# Fitting an antibody to a DUF1330 protein

A glutamate projects from a helix of the target, a DUF1330 domain-containing protein from Rhodobacterales, offering a partner both a negative charge and a short nonpolar stem. The binder facing it is an antibody Fv with a heavy chain (HC) and a light chain (LC). Every verdict on binding comes from a prediction, and the structures too are computed rather than measured.

Target: MTAYAMVTITVTDPDKLAAYREVAGPAMAKHGVSPLAVSGDAQVIEGNGAAPNVTVILQFENREAALGWINDPEIAEVHKMRQAAGDSRIVLM

Starting design: VH: EVQLVESGGGLVQPGGSLRLSCAASGFTFSNKLMNWVRQAPGKGLEWVSWITHDGTLIYYADSVKGRFTISRDNAKNSLSLQMNSLRDEDTAVYYCARLVVNRYSDPKGVWGQGTTVTVSS VL: DIQMTQSPSSVSASVGDRVTITCRASQGVFEFLAWYQQKPGKAPKFLIYAIDLLASGVPSRFSGSGSGTDFTLTISSLQPEDFATYYCLQGMGFPYTFGGGTKVEIK

The two are predicted to dock like this:
């Protein structure tokens, strides 16, 4: 059953975000991860607080693929690059 | 005025060594993944190696693994390829390149003009 | 390794012709596919990334299409400066791999 995740990043280091983007694609493709939507211009339409700088909807073949992606030691440095770029949060739906 | 300029090519005997250099200018080198690509005379393009912006991830083609070492110096905006145990089949023009395939990365792809390595008895 | 099979290996064409070059991957590469142009004695030139996005300064007569394993570069109306060799590149899997090239020649 197809799975989805919400990604938000409050960017603190834009150069590190740029570096992450160079390698994120192959790491996602290894696990069948596809970005369905990407925005740098999210707007809060309900609730308090500021919108994150980057919002992404990810699609996975299933939940197991999502966990395989986030826990794969071969791409752990790719995930560390993302985390170093700012406050990164990923919620598996 | 994005530029990549390779140097260090030349004639070398089998078993010898060469070090190639690539000088980058006109873009922020320190946050870009960089590649070496080669082309043997009359042949197609062959990817050789890449290195992430900070050097933490490095990958090589099987044909050069164990003999070639990619490195970078972000303070000097330079990329290097140390080539050891050279073989006749390593004869090629070597290009320093920023390869772009991903819609989410900076779309500025660039190649140097290449430096020629000839491995011959 | 992901094998990239390019066809045809060469094509003879006239100015004004529509030229289609194909590239087939041995396994899915998602959107991580690019096209390069190379003239004799010159470095390759970046044409297309992410299957169908044109690099800056590339004329609109060039287009890319495809999905999964099958990809196409099309030149809608061939111009004199387009006689060159064209390569596809996959960037999904390590090592990155190029197709074998397609030489576009004057008929």
């Amino acid at each position: 059953m197809t799975a989805y995740a919400m990604v938000t990043i409050t960017v603190t280091d834009p150069d590190k975000l740029a570096a992450y983007r160079e390698v994120a694609g192959p790491a996602m493709a290894k696990h069948g991860v596809s970005p369905l939507a990407v925005s740098g211009d999210a707007q809060v339409i309900e609730g308090n607080g500021a919108a994150p700088n980057v919002t992404v909807i990810l699609q996975f073949e299933n939940r197991e693929a999502a966990l395989g992606w986030i826990n794969d030691p071969e791409i752990a440095e790719v995930h560390k690059m993302r985390q170093a770029a700012g406050d990164s949060r990923i919620v598996l739906m | 005025e994005v530029q990549l300029v390779e140097s260090g090519g030349g004639l070398v005997q089998p078993g010898g060594s060469l070090r190639l250099s690539c000088a980058a200018s006109g873009f922020t080198f320190s946050n870009k993944l960089m590649n070496w690509v080669r082309q043997a005379p009359g042949k197609g393009l062959e990817w050789v190696s890449w290195i992430t912006h900070d050097g933490t991830l490095i990958y090589y083609a099987d044909s050069v693994k164990g003999r070639f070492t990619i490195s970078r110096d972000n303070a000097k905006n330079s990329l290097s390829l140390q080539m050891n145990s050279l073989r006749d089949e390593d004869t090629a023009v070597y290009y320093c390149a920023r390869l772009v395939v991903n819609r989410y990365s900076d779309p500025k792809g660039v190649w140097g003009q290449g430096t020629t390595v000839t491995v011959s008895s | 390794d992901i094998q990239m099979t390019q066809s045809p290996s060469s094509v003879s064409a006239s100015v004004g012709d529509r030229v289609t070059i194909t590239c087939r991957a041995s396994q899915g590469v998602f959107e991580f596919l690019a096209w390069y142009q190379q003239k004799p004695g010159k470095a390759p030139k970046f044409l297309i990334y992410a299957i169908d996005l044109l690099a800056s300064g590339v004329p609109s007569r060039f287009s890319g299409s495809g999905s999964g394993t099958d990809f196409t570069l099309t030149i809608s109306s061939l111009q004199p400066e387009d006689f060159a060799t064209y390569y596809c590149l996959q960037g999904m899997g390590f090592p990155y791999t190029f197709g074998g090239g397609t030489k576009v020649e004057i008929k």

Numbering is sequential along each chain, with no antibody scheme applied. Binder residues carry HC or LC, and unprefixed residues are the target's. Each step is built on and compared with the incumbent, the best design so far.

At the start, the glutamate, E22, forms a salt bridge with HC R98 and touches HC L33 and HC S105. The second HC loop meets A19, E77 and M81, while the LC covers G25, P26 and A29.

## The helical surface at M81 and A29

Step 1 is HC T52N, replacing a threonine that rests against M81. Introduced into this binder, the swap is a large setback for predicted binding. The variant has no reliable pose, so contacts cannot explain the result.

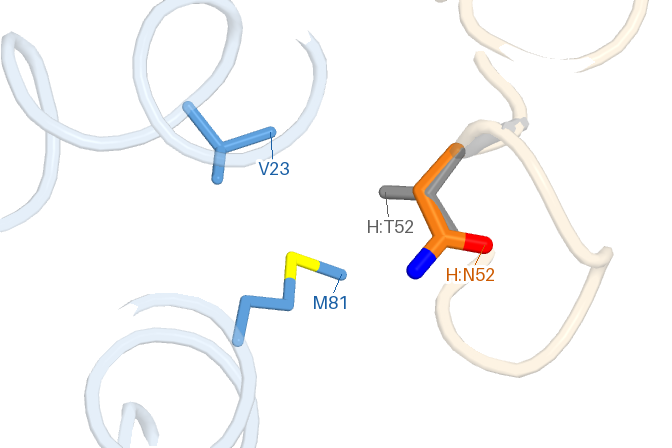
HC T52N near V23 and M81, laid onto the earlier pose, with the old side chain gray, the new one orange and target residues blue. These views use one predicted model apiece and draw its polar contacts as dashes; some don't hold up in repeat predictions, and the text doesn't count them.

Step 2, LC F32N, replaces a ring lying over G25 and A29. In a word, the prediction is worse, and by a wide margin. Again no dependable pose emerges. Glycine leaves a helix surface flat, which plausibly suits a ring better than a small amide.

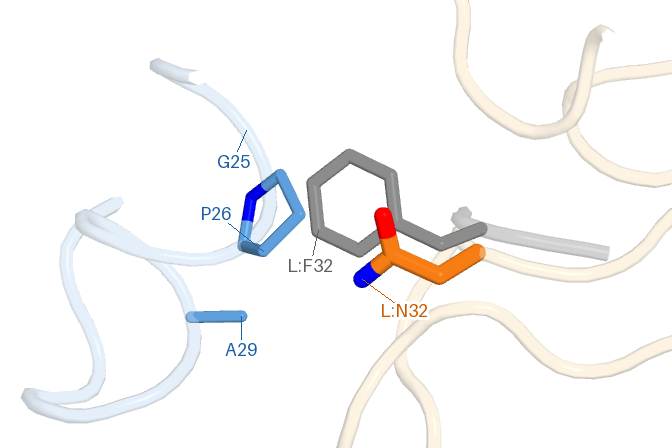
LC F32N near G25, P26 and A29, laid onto the earlier pose.

Step 3 combines HC T52N with LC M92W, where the old residues touch M81 and A29 respectively. As for this pair, the variant is predicted to bind more loosely. Its placement is uncertain, leaving no structural explanation, and the start remains the incumbent.

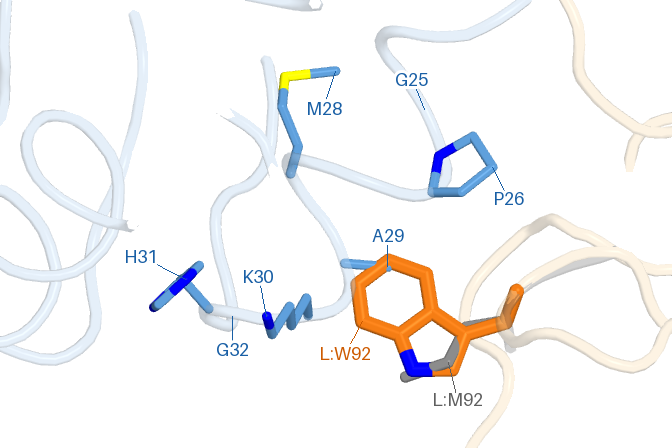
LC M92W near G25, M28 and A29, laid onto the earlier pose.

## The patch from G25 to P35

Step 4 makes HC Y104G, LC F32Y and LC M92W. The old tyrosine contacts P35 and V38, the phenylalanine G25 and A29, and the methionine A29. Per the model, the trio probably boosts affinity, and it becomes the incumbent.

LC W92 now spreads across G25, M28, A29 and P35. LC Y32 stays on G25, HC G104 grazes R21, and HC L33 gains a backbone hydrogen bond to E22. Removing the HC tyrosine may make room for the broad indole at P35, but this step isolates none of the swaps.

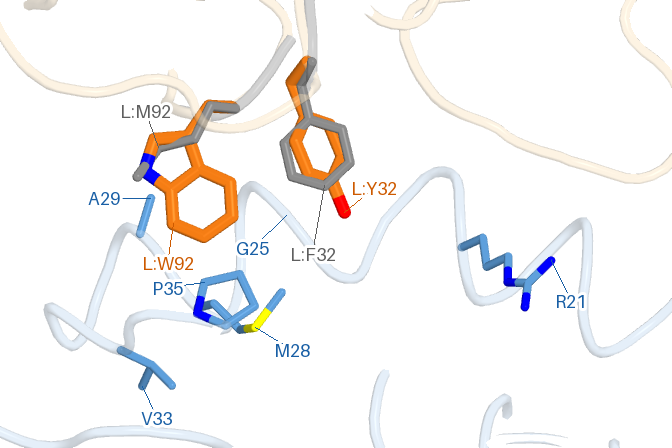
LC M92W and LC F32Y near G25, M28, A29 and P35, with the old binder laid onto the new pose.

Step 5 is LC F94T, at a phenylalanine that has no consistent target contact in the incumbent. The swap seems to favor complex formation in the model, and it is kept. LC T94 settles against P26, as does HC W50. The smaller side chain probably lets both chains close around the proline.

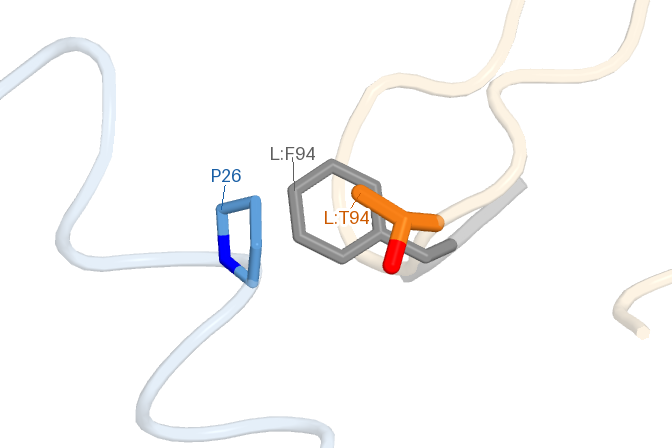
LC F94T beside P26.

Step 6 pairs HC L57Y with LC W92M. The leucine skims E74 and V78, while the tryptophan covers G25, M28, A29 and P35. The variant's predicted grip is far looser than before. No trustworthy pose results, and although the lost indole is a likely cause, the new tyrosine may contribute.

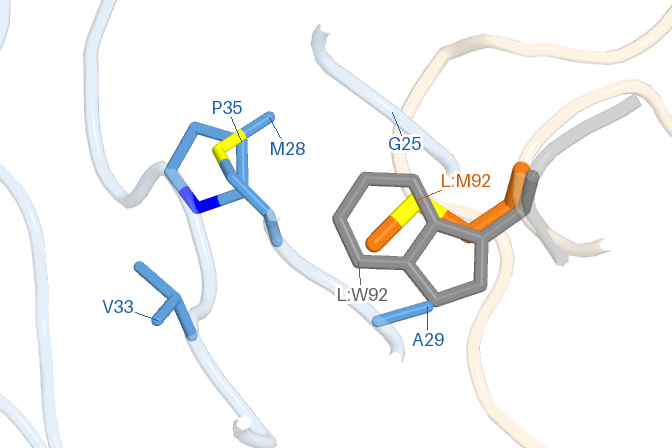
LC W92M near G25, M28, A29 and P35.

Step 7 changes the same tryptophan alone, as LC W92I. The swap is a major setback for computed binding, so LC W92 stays. The pose is unresolved, but the single swap suggests that hydrophobicity is insufficient here: a compact, branched side chain cannot span what an indole does.

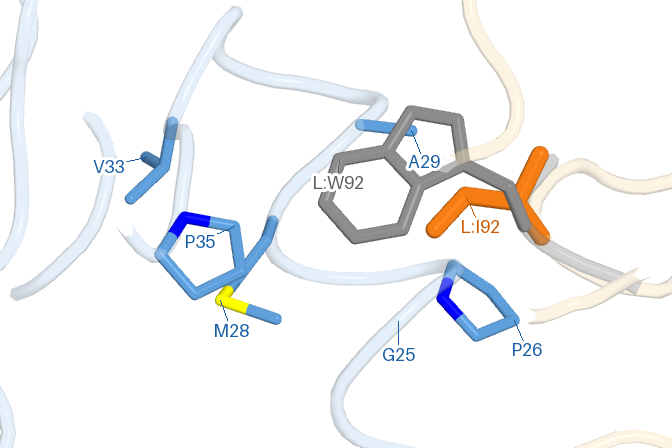
LC W92I near G25, M28, A29 and P35.

## The helix bearing E77

Step 8 joins HC T52N to HC T56K, replacing threonines that contact M81 and E77 respectively. The one-word summary of the prediction is better, and both swaps enter the incumbent.

HC K56 lies along E77 and forms a salt bridge with it, HC N52 brushes V23 and M81, and HC L57 gains contact with V23. Charge pairing is the likeliest benefit, since HC T52N fares badly alone. However, that comparison involves an earlier background, and the lysine is not introduced by itself.

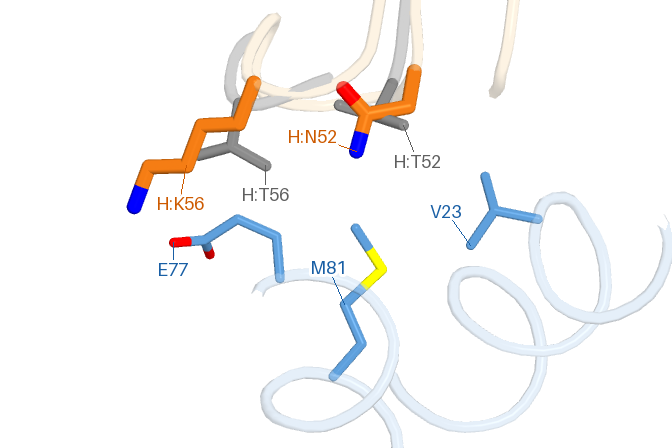
HC T56K and HC T52N near V23, E77 and M81.

## The strand at S34 and its neighbors

Step 9 makes LC F30Q and LC G93I. The phenylalanine lies on S34 and P35, and the glycine just reaches A29. With these swaps, the binder is expected to hold the target far more loosely.

LC Q30 keeps only P35, and LC I93 presses on A29. HC N102 loses its hydrogen bond to the R21 backbone, and HC D54 approaches the similarly charged E77. Either the missing ring or the added bulk may shift the whole Fv.

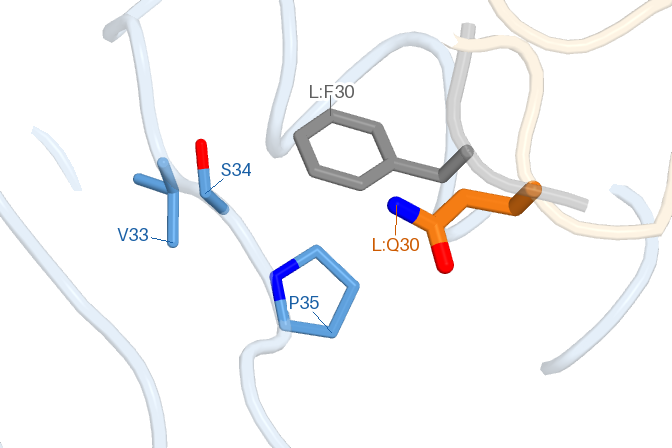
LC F30Q near V33, S34 and P35.

Step 10 combines HC K56S, at the lysine paired with E77, and LC F30Y, at the ring on S34 and P35. According to the model, the pair probably lowers affinity. LC Y30 keeps the ring's contacts and adds a hydrogen bond to S34. HC S56 still touches E77, but the salt bridge and the bond from HC N102 to R21 disappear, which may outweigh that addition.

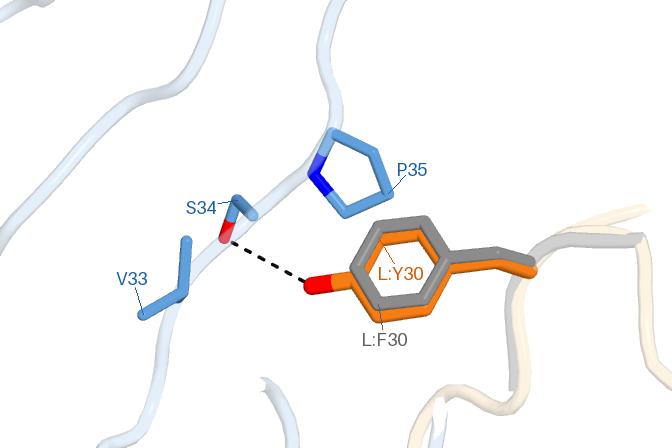
LC F30Y near V33, S34 and P35.

Step 11 makes HC W50Y and LC W92R, replacing the tryptophans on V23 and P26 and on the patch around M28 respectively. Relative to the incumbent, the swaps seem to disfavor the modelled complex.

HC Y50 only skims its partners. LC R92 touches A29 and bonds to the V33 backbone but leaves G25, M28 and P35. HC L57 also loses E77, and HC N102 its bond to R21. Reduced nonpolar coverage is a plausible cause.

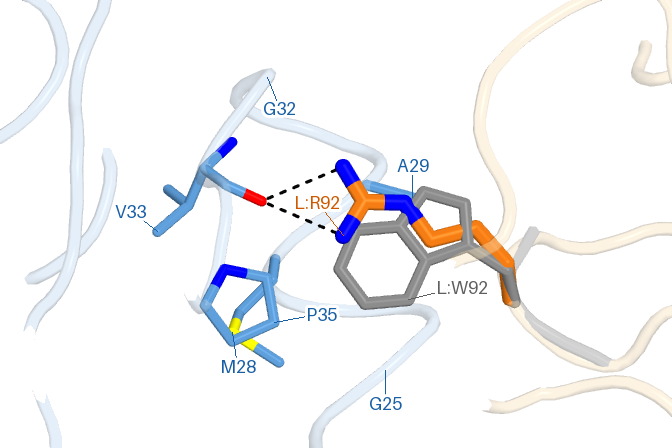
LC W92R near M28, A29, V33 and P35.

## Around E22

Step 12 is HC L33H with HC H53F. The leucine contacts E22 through side chain and backbone, and the histidine meets A19 and M81. This variant's computed grip is much looser than the incumbent's.

HC H33 bonds to the A19 backbone and touches A19, E22, V23 and M81, while HC F53 keeps the old partners. Yet the HC K56 salt bridge breaks, HC W50 leaves P26 and HC L57 leaves V23. The larger side chains may wedge the second HC loop out of position.

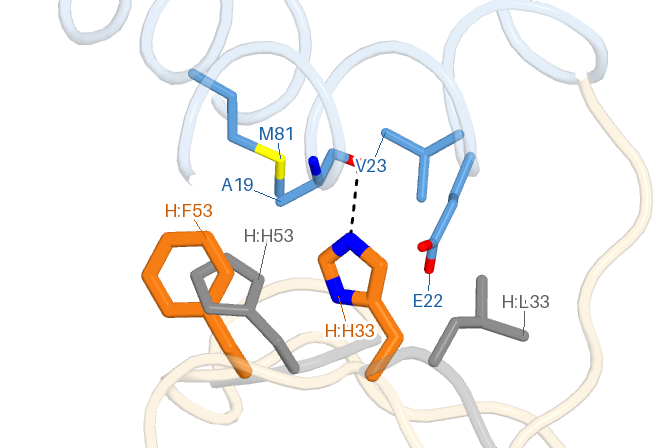
HC L33H and HC H53F near A19, E22, V23 and M81.

Step 13 combines HC L33Q, HC N102S and LC F30Y, whose old residues meet E22, the R21 backbone, and S34 and P35 respectively. Together they are a setback for predicted binding.

HC Q33 and LC Y30 add hydrogen bonds to the E22 backbone and S34, and HC S102 preserves the bond to R21. The cost may lie elsewhere: HC H53 leaves A19, HC K56 loses its salt bridge and HC D54 nears E77.

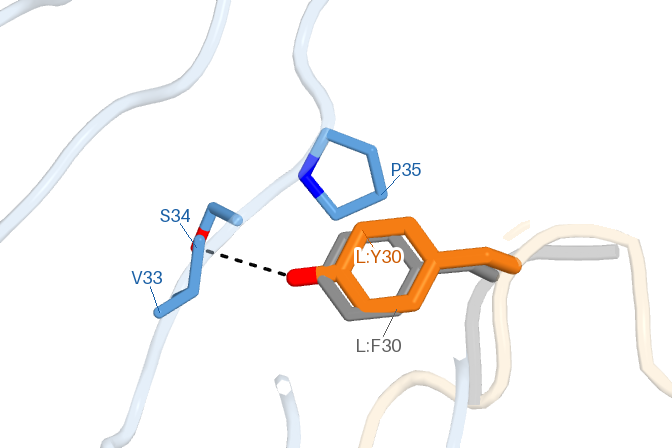
LC F30Y beside V33, S34 and P35.

Step 14 makes HC G104D and LC T94A. The glycine lightly touches A18 and R21, and the threonine rests on P26. Put in a word, the computed outcome is worse. HC D104 sits near E22, LC A94 scarcely reaches P26, and HC N102 loses its bond to R21. Charge repulsion and thinner packing could both contribute.

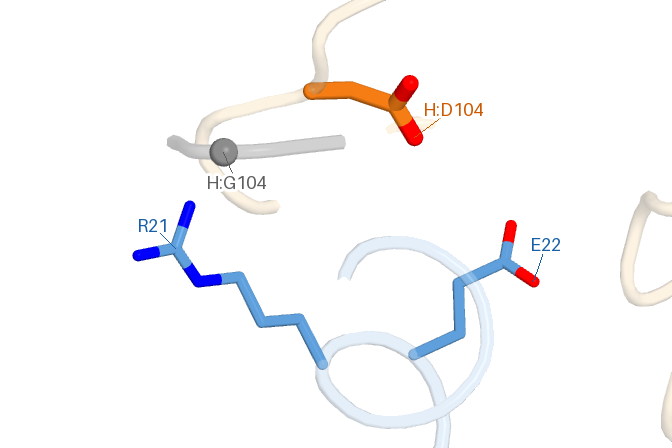
HC G104D near R21 and E22.

Step 15, LC G91R, replaces a glycine in faint contact with P26. On this binder, the swap is predicted to loosen binding. LC R91 bonds to the E22 backbone without forming a salt bridge. HC W50 loses P26, HC N102 loses its bond to R21 and HC D54 approaches E77, suggesting that arginine fits only by disturbing the pose.

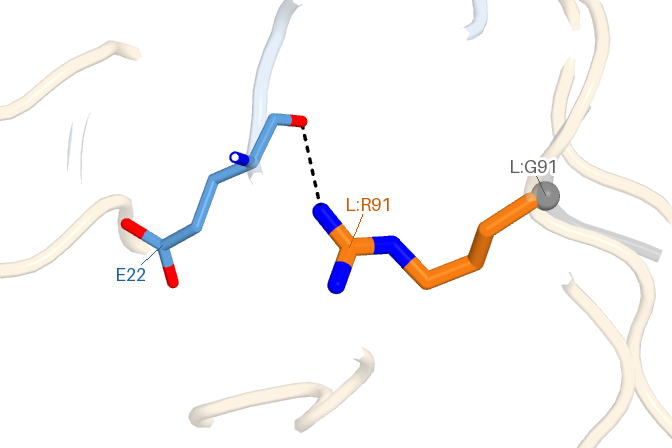
LC G91R beside E22.

Step 16 pairs HC L33F with HC R98H, changing the leucine against E22 and the arginine that pairs with its charge. Per the model, affinity probably falls sharply.

HC F33 touches E22, V23 and M81, but HC H98 hardly reaches E22. Although LC Y96 gains P26, HC H53 loses A19, the HC K56 salt bridge breaks and HC D54 nears E77. Short and mostly neutral, histidine is probably a poor substitute for arginine, though the phenylalanine may share the blame.

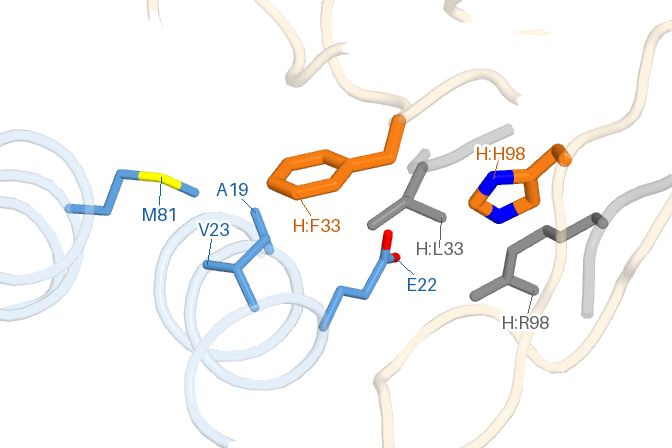
HC L33F and HC R98H near A19, E22, V23 and M81.

## The whole interface

The best design is the incumbent from step 8, predicted to bind far better than the start. It carries HC T52N, HC T56K, HC Y104G, LC F32Y, LC M92W and LC F94T.

Final design: VH: EVQLVESGGGLVQPGGSLRLSCAASGFTFSNKLMNWVRQAPGKGLEWVSWINHDGKLIYYADSVKGRFTISRDNAKNSLSLQMNSLRDEDTAVYYCARLVVNRGSDPKGVWGQGTTVTVSS VL: DIQMTQSPSSVSASVGDRVTITCRASQGVFEYLAWYQQKPGKAPKFLIYAIDLLASGVPSRFSGSGSGTDFTLTISSLQPEDFATYYCLQGWGTPYTFGGGTKVEIK

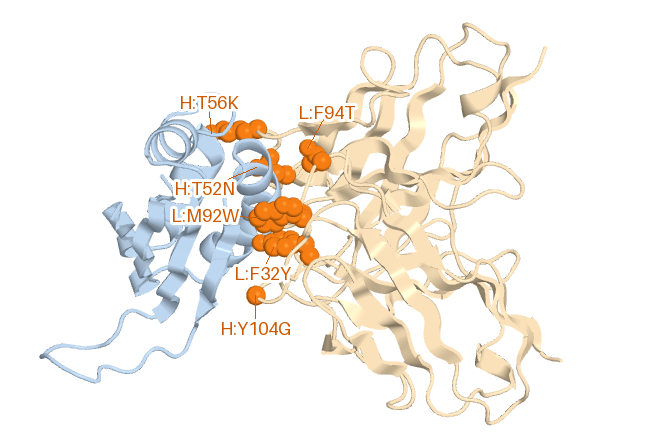
The final complex, with the target pale blue, the binder pale orange and side chains that differ from the start as orange spheres.

The predictions favor aromatic coverage from G25 to P35. The evidence is clearest for tryptophan at LC 92 and a ring at LC 32, and less direct for LC F30. Around P26, they favor a modest threonine at LC 94 alongside HC W50, with glycine at LC 91.

They also favor positive partners for the target's glutamates, HC R98 for E22 and HC K56 for E77, although neither is varied alone. HC L33 against E22, HC H53 on A19 and M81, and a hydrogen bond from HC N102 to the R21 backbone support that arrangement.

The predictions argue against shrinking LC 92 or putting arginine at LC 91. More tentatively, they disfavor an acid at HC 104 and added bulk at HC 33 or LC 93. On this target, they tend to prefer preserving the existing packing and charge pairs to gaining a new hydrogen bond.